# Nanobody changes against an Actinomycetota PIN domain-containing protein

This site on a PIN domain-containing protein from Actinomycetota poses a mixed chemical problem. Acidic side chains project from a helix and a strand, small hydrophobic patches lie nearby, and glycine-rich loops offer little but backbone. A binder has to accommodate charge, cover nonpolar surface and find hydrogen bonds on the same face.

Target sequence: MLILDSGGLSRLSQRTRRAAALIAALRDENLWPPVVPTVVIAESTSGAARTDTNVNRLLKSCDVETIVPETTARRAGYLRARAGAGSAVDALLVAMAEPGGTVLTGDRADLEALAAHAQGVVVEVV

Starting nanobody (VHH) sequence: EVQLVESGGGLVQAGGSLRLSCVASGITLNNGQMAWYRQPPGNERDWVATIFRDRTYYADSVKGRFTVSRDNAKNTLYLQMNSLEPEDTATYYCWDDGYRIWGQGTLVTVSS

Computed backbone of the complex, before any changes:
């Protein structure tokens, strides 16, 4: 399972050869489509069509996850308390990636602190 | 049709070594994420090690003792386990994150 945070979503949404190459590599690795939780959309969009164009285009090819079970939310709370770092959204992403999933991000610091308390969550920077 | 089959488990004395293998069939392994987990008797399944692309990751309890690797030409994931301790006793499972499948497990018993 590949989950995007707002940084990962932003980086993959760019209309560059680098972003296209990253997407191609993820497809070859059988990690496409990625999962994007709706809380990440709340962080990544403004409602202004011009500003949101690239993100909205990428989201059409993603699995938008609309459900966060209570057990997942409570797991996120546990991870955040143990790590002493990261936002509620960061902790939810790590909890949703358990077990053995990957969070794709632009900034690894908080997510790695959370992942240190999780089962087999990998943090990758793009 | 798609399967992961672990092997190489058995009884070993503390301080010994084993190499576990996980052979994939019905799929071709790639640079995607694969992992080893273990389930000690009467406990939940715990993460052991992950390989993704050219990077490897380990649980603190096994760092420096265990090495995960894969050989895509042989369609096989490996776990080299050195300096085994009684606490390493568990059923070891192979996991492929892309296909979201488990192997059936191989039992490792470490005697003191």
């Amino acid at each position: 399972m590949l989950i995007l945070d707002s940084g990962g979503l932003s980086r993959l949404s760019q209309r560059t050869r680098r972003a296209a190459a990253l997407i191609a590599a993820l497809r070859d690795e059988n990690l496409w489509p990625p999962v994007v939780p709706t809380v990440v959309i709340a962080e990544s969009t403004s409602g202004a069509a011009r500003t949101d164009t690239n993100v909205n285009r990428l989201l059409k090819s993603c699995d938008v996850e609309t459900i966060v079970p209570e057990t997942t939310a409570r797991r996120a709370g546990y991870l955040r308390a143990r790590a002493g770092a990261g936002s509620a959204v960061d902790a939810l992403l790590v909890a949703m990636a358990e077990p053995g999933g990957t969070v794709l991000t632009g900034d690894r610091a908080d997510l790695e602190a959370l992942a240190a308390h999780a089962q087999g969550v990998v943090v990758e920077v793009v | 049709e798609v399967q992961l089959v672990e092997s190489g488990g058995g009884l070993v004395q503390a301080g010994g070594s084993l190499r576990l293998s996980c052979v994939a069939s019905g799929i071709t392994l790639n640079n995607g994420q694969m992992a080893w987990y273990r389930q000690p008797p009467g406990n939940e399944r715990d993460w052991v090690a992950t390989i993704f692309r050219d990077r490897t990751y380990y649980a603190d309890s096994v760092k420096g003792r265990f090495t995960v690797s894969r050989d895509n030409a042989k369609n096989t994931l490996y776990l080299q386990m050195n300096s085994l301790e009684p606490e390493d006793t568990a059923t070891y499972y192979c996991w492929d994150d892309g296909y979201r499948i488990w192997g059936q497990g191989t039992l490792v018993t470490v005697s003191s």

All structures here were computed, and every binding outcome is a prediction from a modelled interface, not a measurement. Numbering is sequential along each chain and follows no antibody scheme. Residues belong to the binder unless marked as the target's. Each candidate was made from, and compared with, the parent sequence, meaning the best design up to that point.

## Candidate 1: F52→L and R55→G

In CDR2, F52 lay against target L31 and E124, while R55 formed a salt bridge with that glutamate despite sitting near target R108. This form was predicted to perform far worse than the parent sequence. It had no reliable placement on the target. Losing aromatic surface and a charge pair together could explain that, though their shares are unknown.

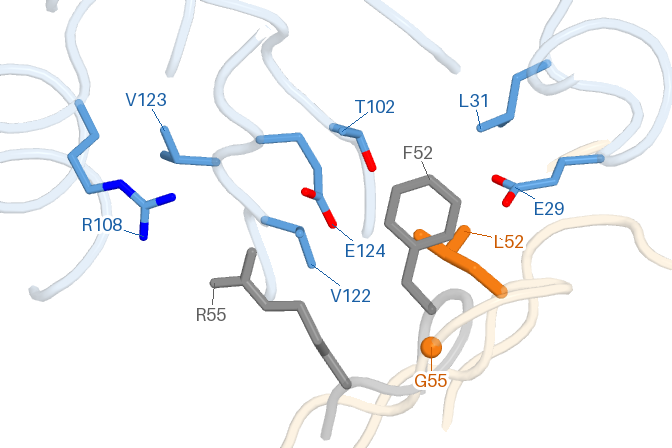
F52→L and R55→G near target L31, R108 and E124, with old side chains gray, new ones orange and target residues blue. The close-ups each come from a single predicted structure, whose polar contacts are dashed; some don't hold up in repeat predictions, and the text doesn't count them.

## Candidate 2: N31→Y and Y57→R

N31 in CDR1 rested on target E29. Y57 in CDR2 covered target V122 and hydrogen-bonded to target E124. Placed in the parent sequence, the changes shifted predicted binding very unfavorably. No dependable complex emerged. Tyrosine may have been too bulky at 31, or arginine poorly suited to a spot near target R108.

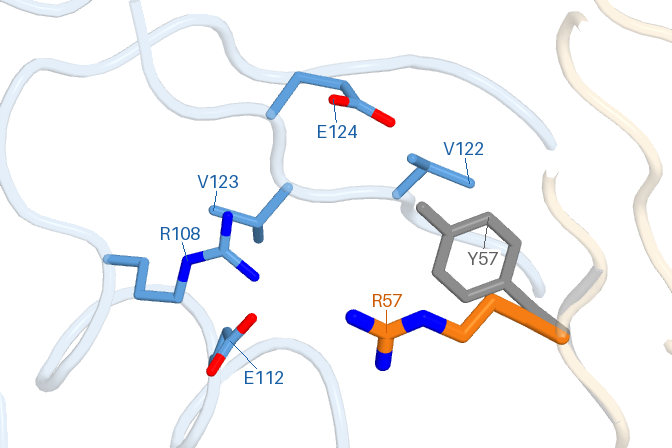
Y57→R laid onto the earlier design's pose, near target R108, V122 and E124.

## Candidate 3: R55→Y and R100→S

R55 supplied a salt bridge to target E124, whereas R100 in CDR3 only grazed target M1. Carrying these changes, the binder formed a much weaker predicted interaction than the parent sequence. Its position was uncertain. Tyrosine cannot replace arginine's charge, and the pair removed positive charge from a binder facing an acidic site, which may have mattered.

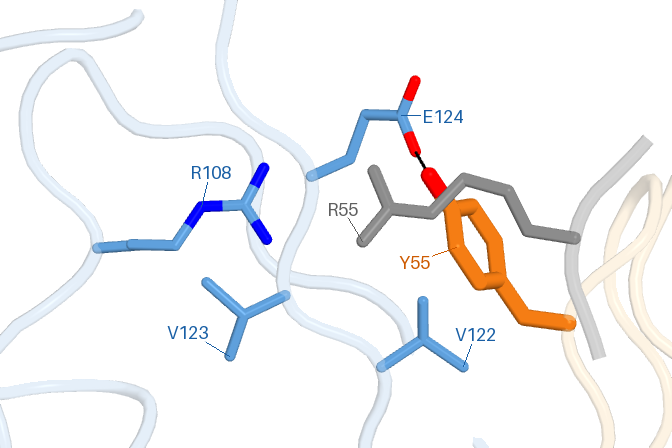
R55→Y beside target R108, V122 and E124.

## Candidate 4: Y57→D and Y99→R

Y57 touched target V122 and E124, and Y99 in CDR3 leaned on target N30. With both replaced, the binder was predicted to hold the target less firmly. The model settled on no clear arrangement. Two aromatic contacts had been exchanged for charged groups at once, so neither change could be blamed alone.

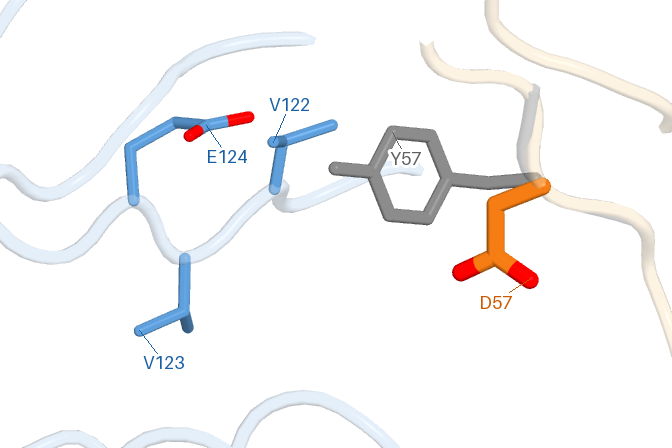
Y57→D laid onto the earlier design's pose, near target V122 and E124.

## Candidate 5: F52→H and R53→H

F52 covered target L31 and E124, and its neighbor R53 lay along target E29 in a salt bridge. For this variant, predicted binding deteriorated. No trustworthy pose was found. Histidine is more polar than phenylalanine and mostly uncharged at neutral pH, so it probably reproduced neither role well.

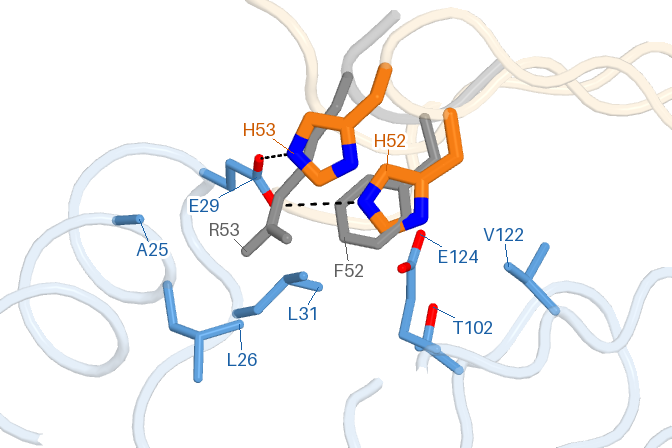
F52→H and R53→H near target E29, L31 and E124.

## Candidate 6: R55→K and R100→N

These changes replaced the arginine paired with target E124 and the one brushing target M1. Against the target, this form performed far worse than the parent sequence in the prediction, and its docking was unresolved. Lysine kept the charge at 55, so arginine's reach and broad hydrogen-bonding head may have counted. Alternatively, R100 mattered more than its light contact suggested.

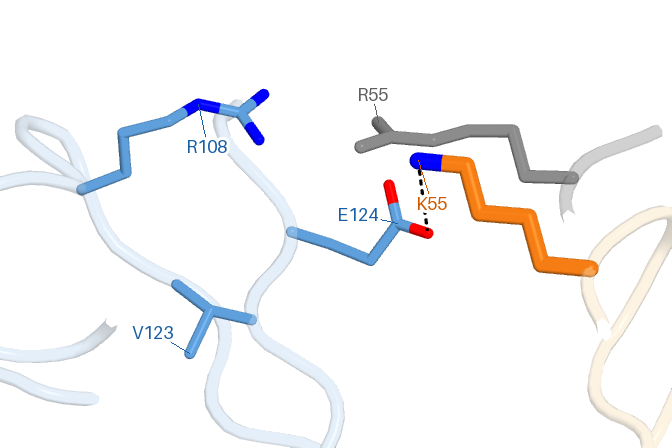
R55→K near target R108 and E124.

## Candidate 7: G32→K and D97→S

G32 in CDR1 made marginal contact with target E29, and D97 in CDR3 hydrogen-bonded to the backbone of target M1. The pair moved computed binding sharply in the unfavorable direction. No well-defined complex resulted. Serine may have been too short to keep the backbone bond, while lysine may have crowded a position that had held no side chain.

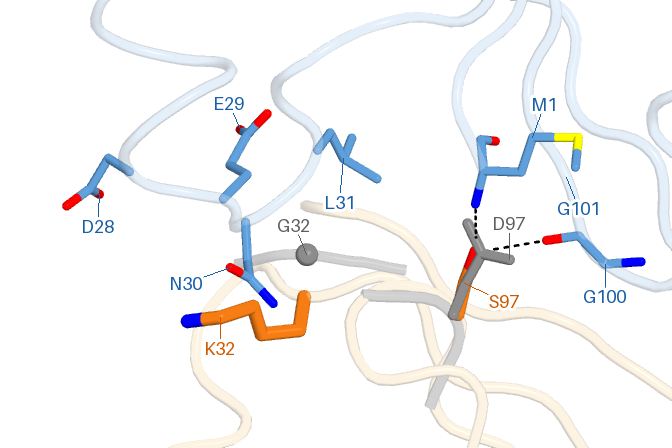
D97→S and G32→K near target M1, E29 and G100.

## Candidate 8: R53→L and R55→K

R53 and R55 formed salt bridges with target E29 and E124, respectively. With leucine and lysine there, the modelled interaction was weaker than that of the parent sequence. The binder could not be placed with confidence. Leucine cannot pair with a carboxylate, and lysine may again have been an imperfect substitute for arginine.

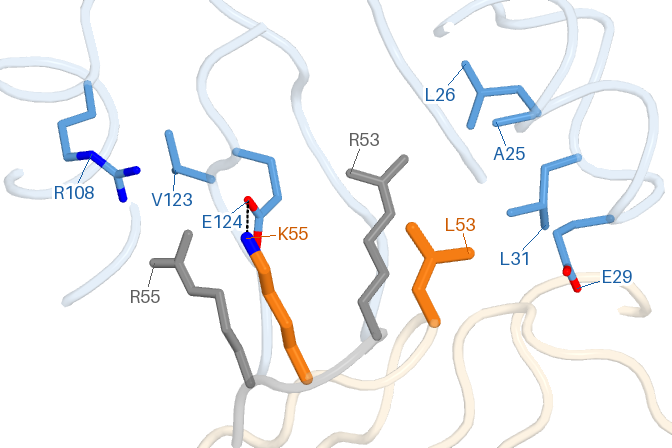
R55→K and R53→L near target E29, R108 and E124.

## Candidate 9: W95→H and R100→I

Both positions lay in CDR3, with W95 just reaching target P99 and G100, and R100 just reaching target M1. The changed binder was expected to hold the target much less firmly. It found no convincing pose, and such faint original contacts do not explain the loss. A large hydrophobic residue at 95 might help support the loop itself.

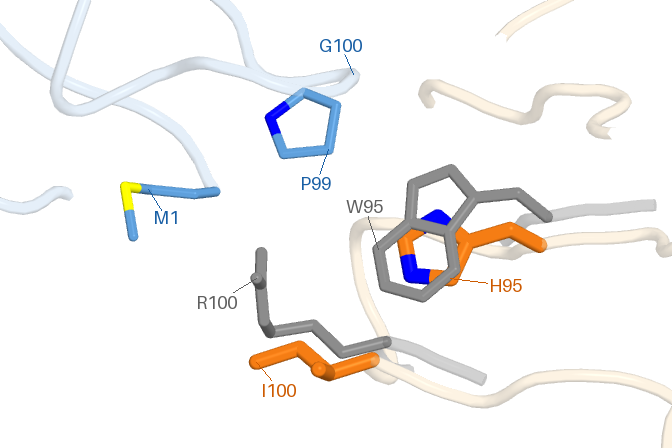
W95→H and R100→I near target M1, P99 and G100.

## Candidate 10: G32→H and F52→Q

G32 sat at the fringe of target E29, while F52 pressed against target L31 and E124. Predicted binding deteriorated greatly for this variant, whose orientation remained uncertain. Glutamine, like leucine and histidine before it, lacked the phenyl ring that seemed to suit target L31. Added bulk at 32 was an equally possible cause.

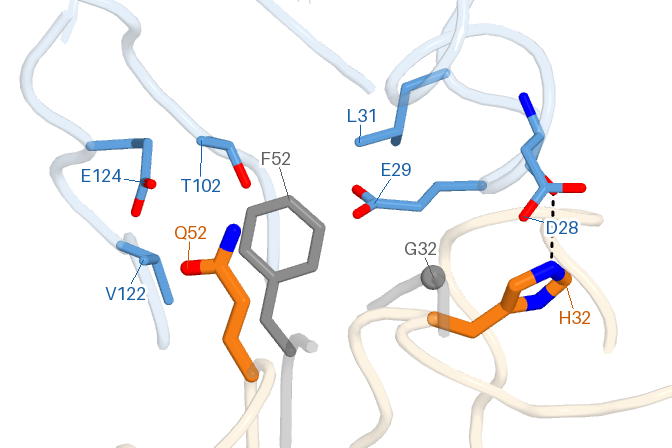
F52→Q and G32→H near target E29, L31 and E124.

## Candidate 11: T50→D and G98→R

T50 in CDR2 contacted target V122, and G98 in CDR3 lightly touched target N30. This form was computed to perform much worse than the parent sequence. No credible binding geometry emerged. A carboxylate against valine would be costly to desolvate, and replacing glycine might have distorted CDR3.

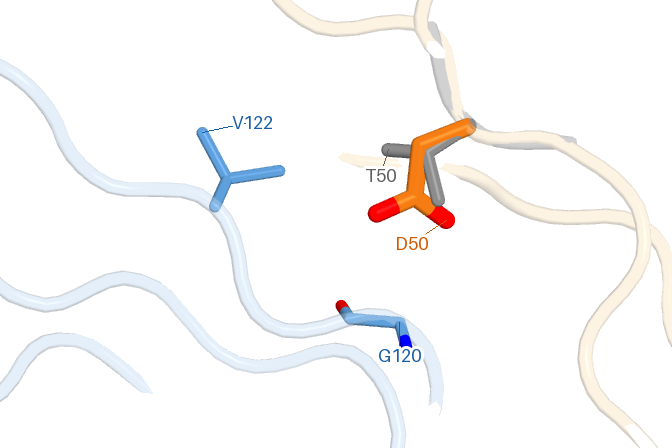
T50→D laid onto the earlier design's pose, near target G120 and V122.

## Candidate 12: N31→P and M34→N

In CDR1, N31 rested on target E29, while M34 had no persistent target contact. Introduced into the parent sequence, these changes shifted predicted binding favorably, and both were carried forward.

P31 kept the contact with target E29, and N34 remained uninvolved. Q33 gained contact with target G100 and a hydrogen bond to the backbone of target G101. Framework Y37 gained a bond to the backbone of target Q119. Meanwhile, binder N30 lost its bond to the backbone of target D28, and R53 lost its close packing with target E29 but kept the salt bridge. The gains lay away from the changed residues, suggesting that CDR1 had been reshaped or stiffened, though either change could have been responsible.

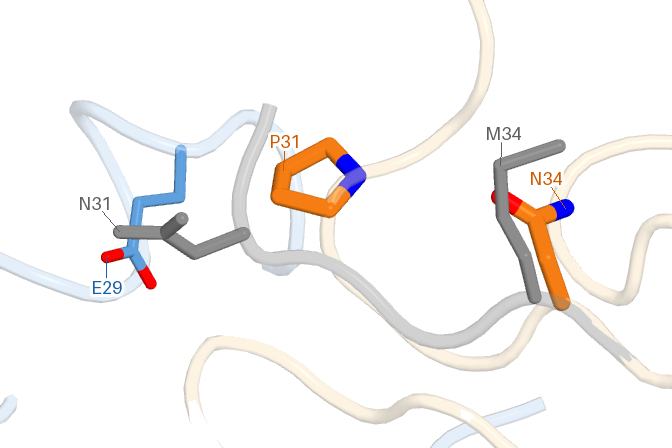
N31→P and M34→N, shown with target E29.

## Candidate 13: Y57→W and D97→T

Y57 still contacted target V122 and E124. D97 bonded to the backbone of target M1 and lay against target G100. Carrying the replacements, the binder made a far weaker predicted interaction than the new parent sequence, with no reliable pose. Threonine, like serine, may have lacked the reach needed at 97, or tryptophan may have been too large at 57.

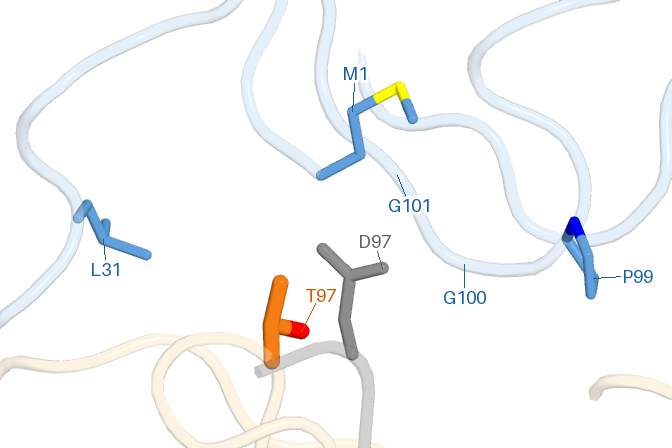
D97→T near target M1, P99 and G100.

## Candidate 14: G32→S and R53→Y

G32 now skimmed target L31, and R53 touched that leucine while pairing with target E29. With these changes, the modelled binder held the target far less firmly. Its placement was unclear. Tyrosine forfeited the salt bridge, and even serine may have been unwelcome if position 32 needed glycine's backbone freedom.

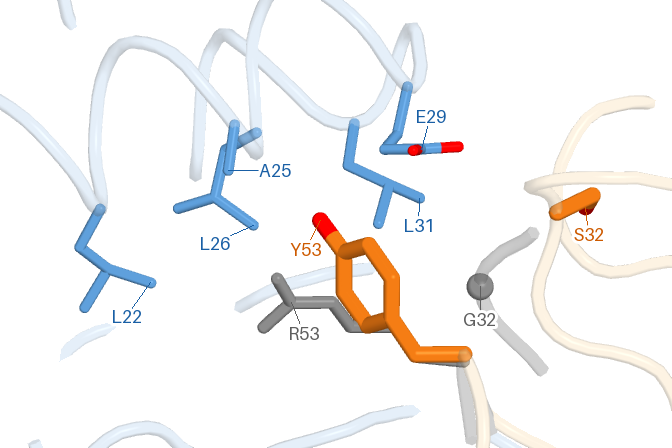
R53→Y and G32→S near target L26, E29 and L31.

## Candidate 15: Q33→Y and T50→V

Q33 in CDR1 hydrogen-bonded to target T102 and to the backbone of target G100, G101 and G120, and also touched target V122. T50 only brushed target G120 and V122. For this variant, binding was predicted to deteriorate severely, and no secure pose was obtained. Q33→Y was the likelier cause, since a bulky phenol could hardly reproduce a network built around a slender amide, but it was not tested alone.

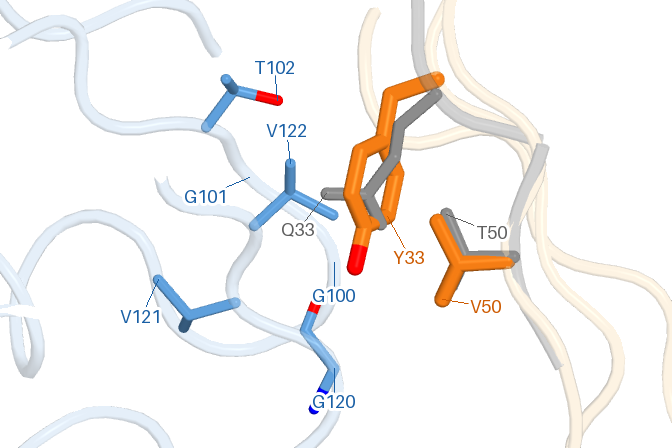
Q33→Y and T50→V laid onto the earlier design's pose, near target G100, G101, T102 and V122.

## Candidate 16: Y57→D and D97→N

Y57 covered target V122 and bonded to target E124, while D97 engaged the backbone of target M1 and touched target G100. This form was predicted to perform better than the parent sequence, and both changes were retained.

D57 made no lasting target contact. N97 nestled against target M1, added a backbone-to-backbone bond with it, and hydrogen-bonded to the backbone of target M1 and G100. Asparagine keeps aspartate's size but can donate hydrogen bonds, which plausibly suited exposed carbonyls. Elsewhere, P31 reached target D28, F52 reached target E29, and R53 added a salt bridge to target E124. Q33 lost its packing with target G100 and G101 and its bond to the latter.

Y57→D had also appeared in candidate 4, with a different partner and parent. The tyrosine was evidently dispensable here, but aspartate was not shown to help.

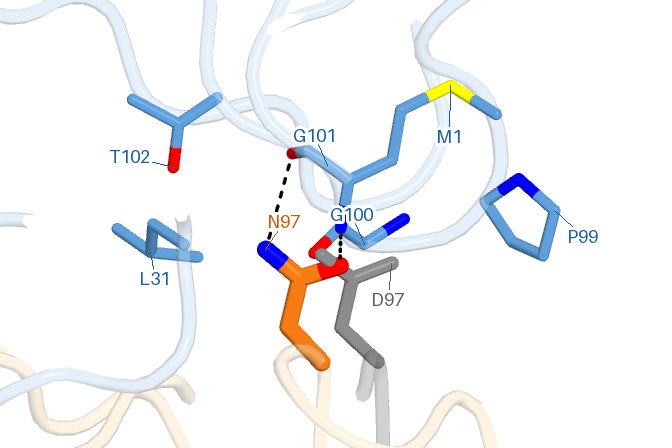
D97→N near target M1, G100 and G101.

## Candidate 17: W95→F and Y99→F

W95 now lay on target G100 and hydrogen-bonded to its backbone, and Y99 rested on target N30. Together, the changes shifted computed binding very favorably and entered the parent sequence.

F95 kept the contact with target G100 without the hydrogen bond, and F99 kept that with target N30. Framework D46 gained a hydrogen bond to target Q119, and R100 gained one to the backbone of target P99. Smaller, wholly nonpolar rings may have let the binder seat more snugly, although the two contributions were not separated.

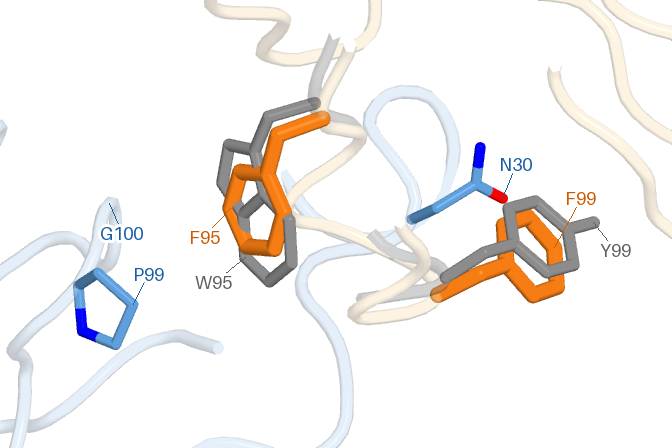
W95→F and Y99→F near target N30, P99 and G100.

## Candidate 18: P31→N and F99→R

P31 lay against target D28 and E29, and F99 against target N30. Carrying these changes, the binder formed a predicted interaction far weaker than that of the parent sequence, and neither was kept.

N31 and R99 only grazed target E29 and N30, respectively. I27 picked up contact with target N30, but Y37 lost its bonds to the backbone of target G100 and Q119, and D46 lost its bond to target Q119. Removing the two rings apparently loosened the fit as far away as the framework.

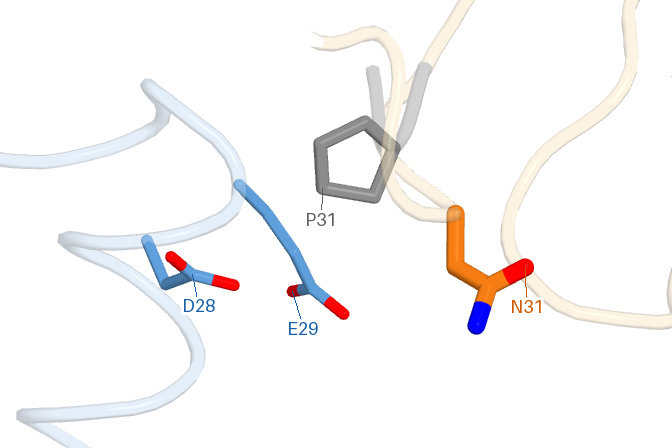
P31→N beside target D28 and E29.

## The resulting design

Candidate 17 was the best overall. It carried N31→P, M34→N, Y57→D, W95→F, D97→N and Y99→F, and was predicted to bind far better than the starting nanobody, with a confidently modelled interface.

Final sequence: EVQLVESGGGLVQAGGSLRLSCVASGITLNPGQNAWYRQPPGNERDWVATIFRDRTDYADSVKGRFTVSRDNAKNTLYLQMNSLEPEDTATYYCFDNGFRIWGQGTLVTVSS

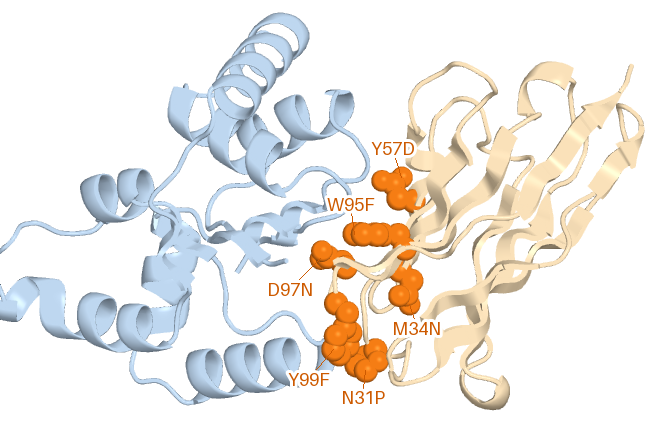
The whole final complex, with the target pale blue, the binder pale orange and side chains that differ from the start as orange spheres.

## What this target wants from a binder

The predictions favor arginines at 53 and 55 facing target E29 and E124, with F52 covering target L31 between those acids. Along the target's exposed backbone they favor neutral amides: Q33 for target G100 and T102, and N97 for target M1 and G100. Compact rings suit the remaining contacts, with P31 at target D28 and E29, F95 at target G100, and F99 at target N30. R100 and framework Y37, D46, W47 and W102 complete the interface around target M1, P99, G100, Q119 and G120. Position 57 need not touch the target.

The predictions disfavor replacing F52, Q33 or the arginines at 53, 55 and 100, even with lysine at 55. They also disfavor a side chain at 32, serine or threonine at 97, histidine at 95, arginine at 99, and the pairing of aspartate at 50 with arginine at 98. Every candidate changed two positions, so each of these preferences is an inference from paired changes.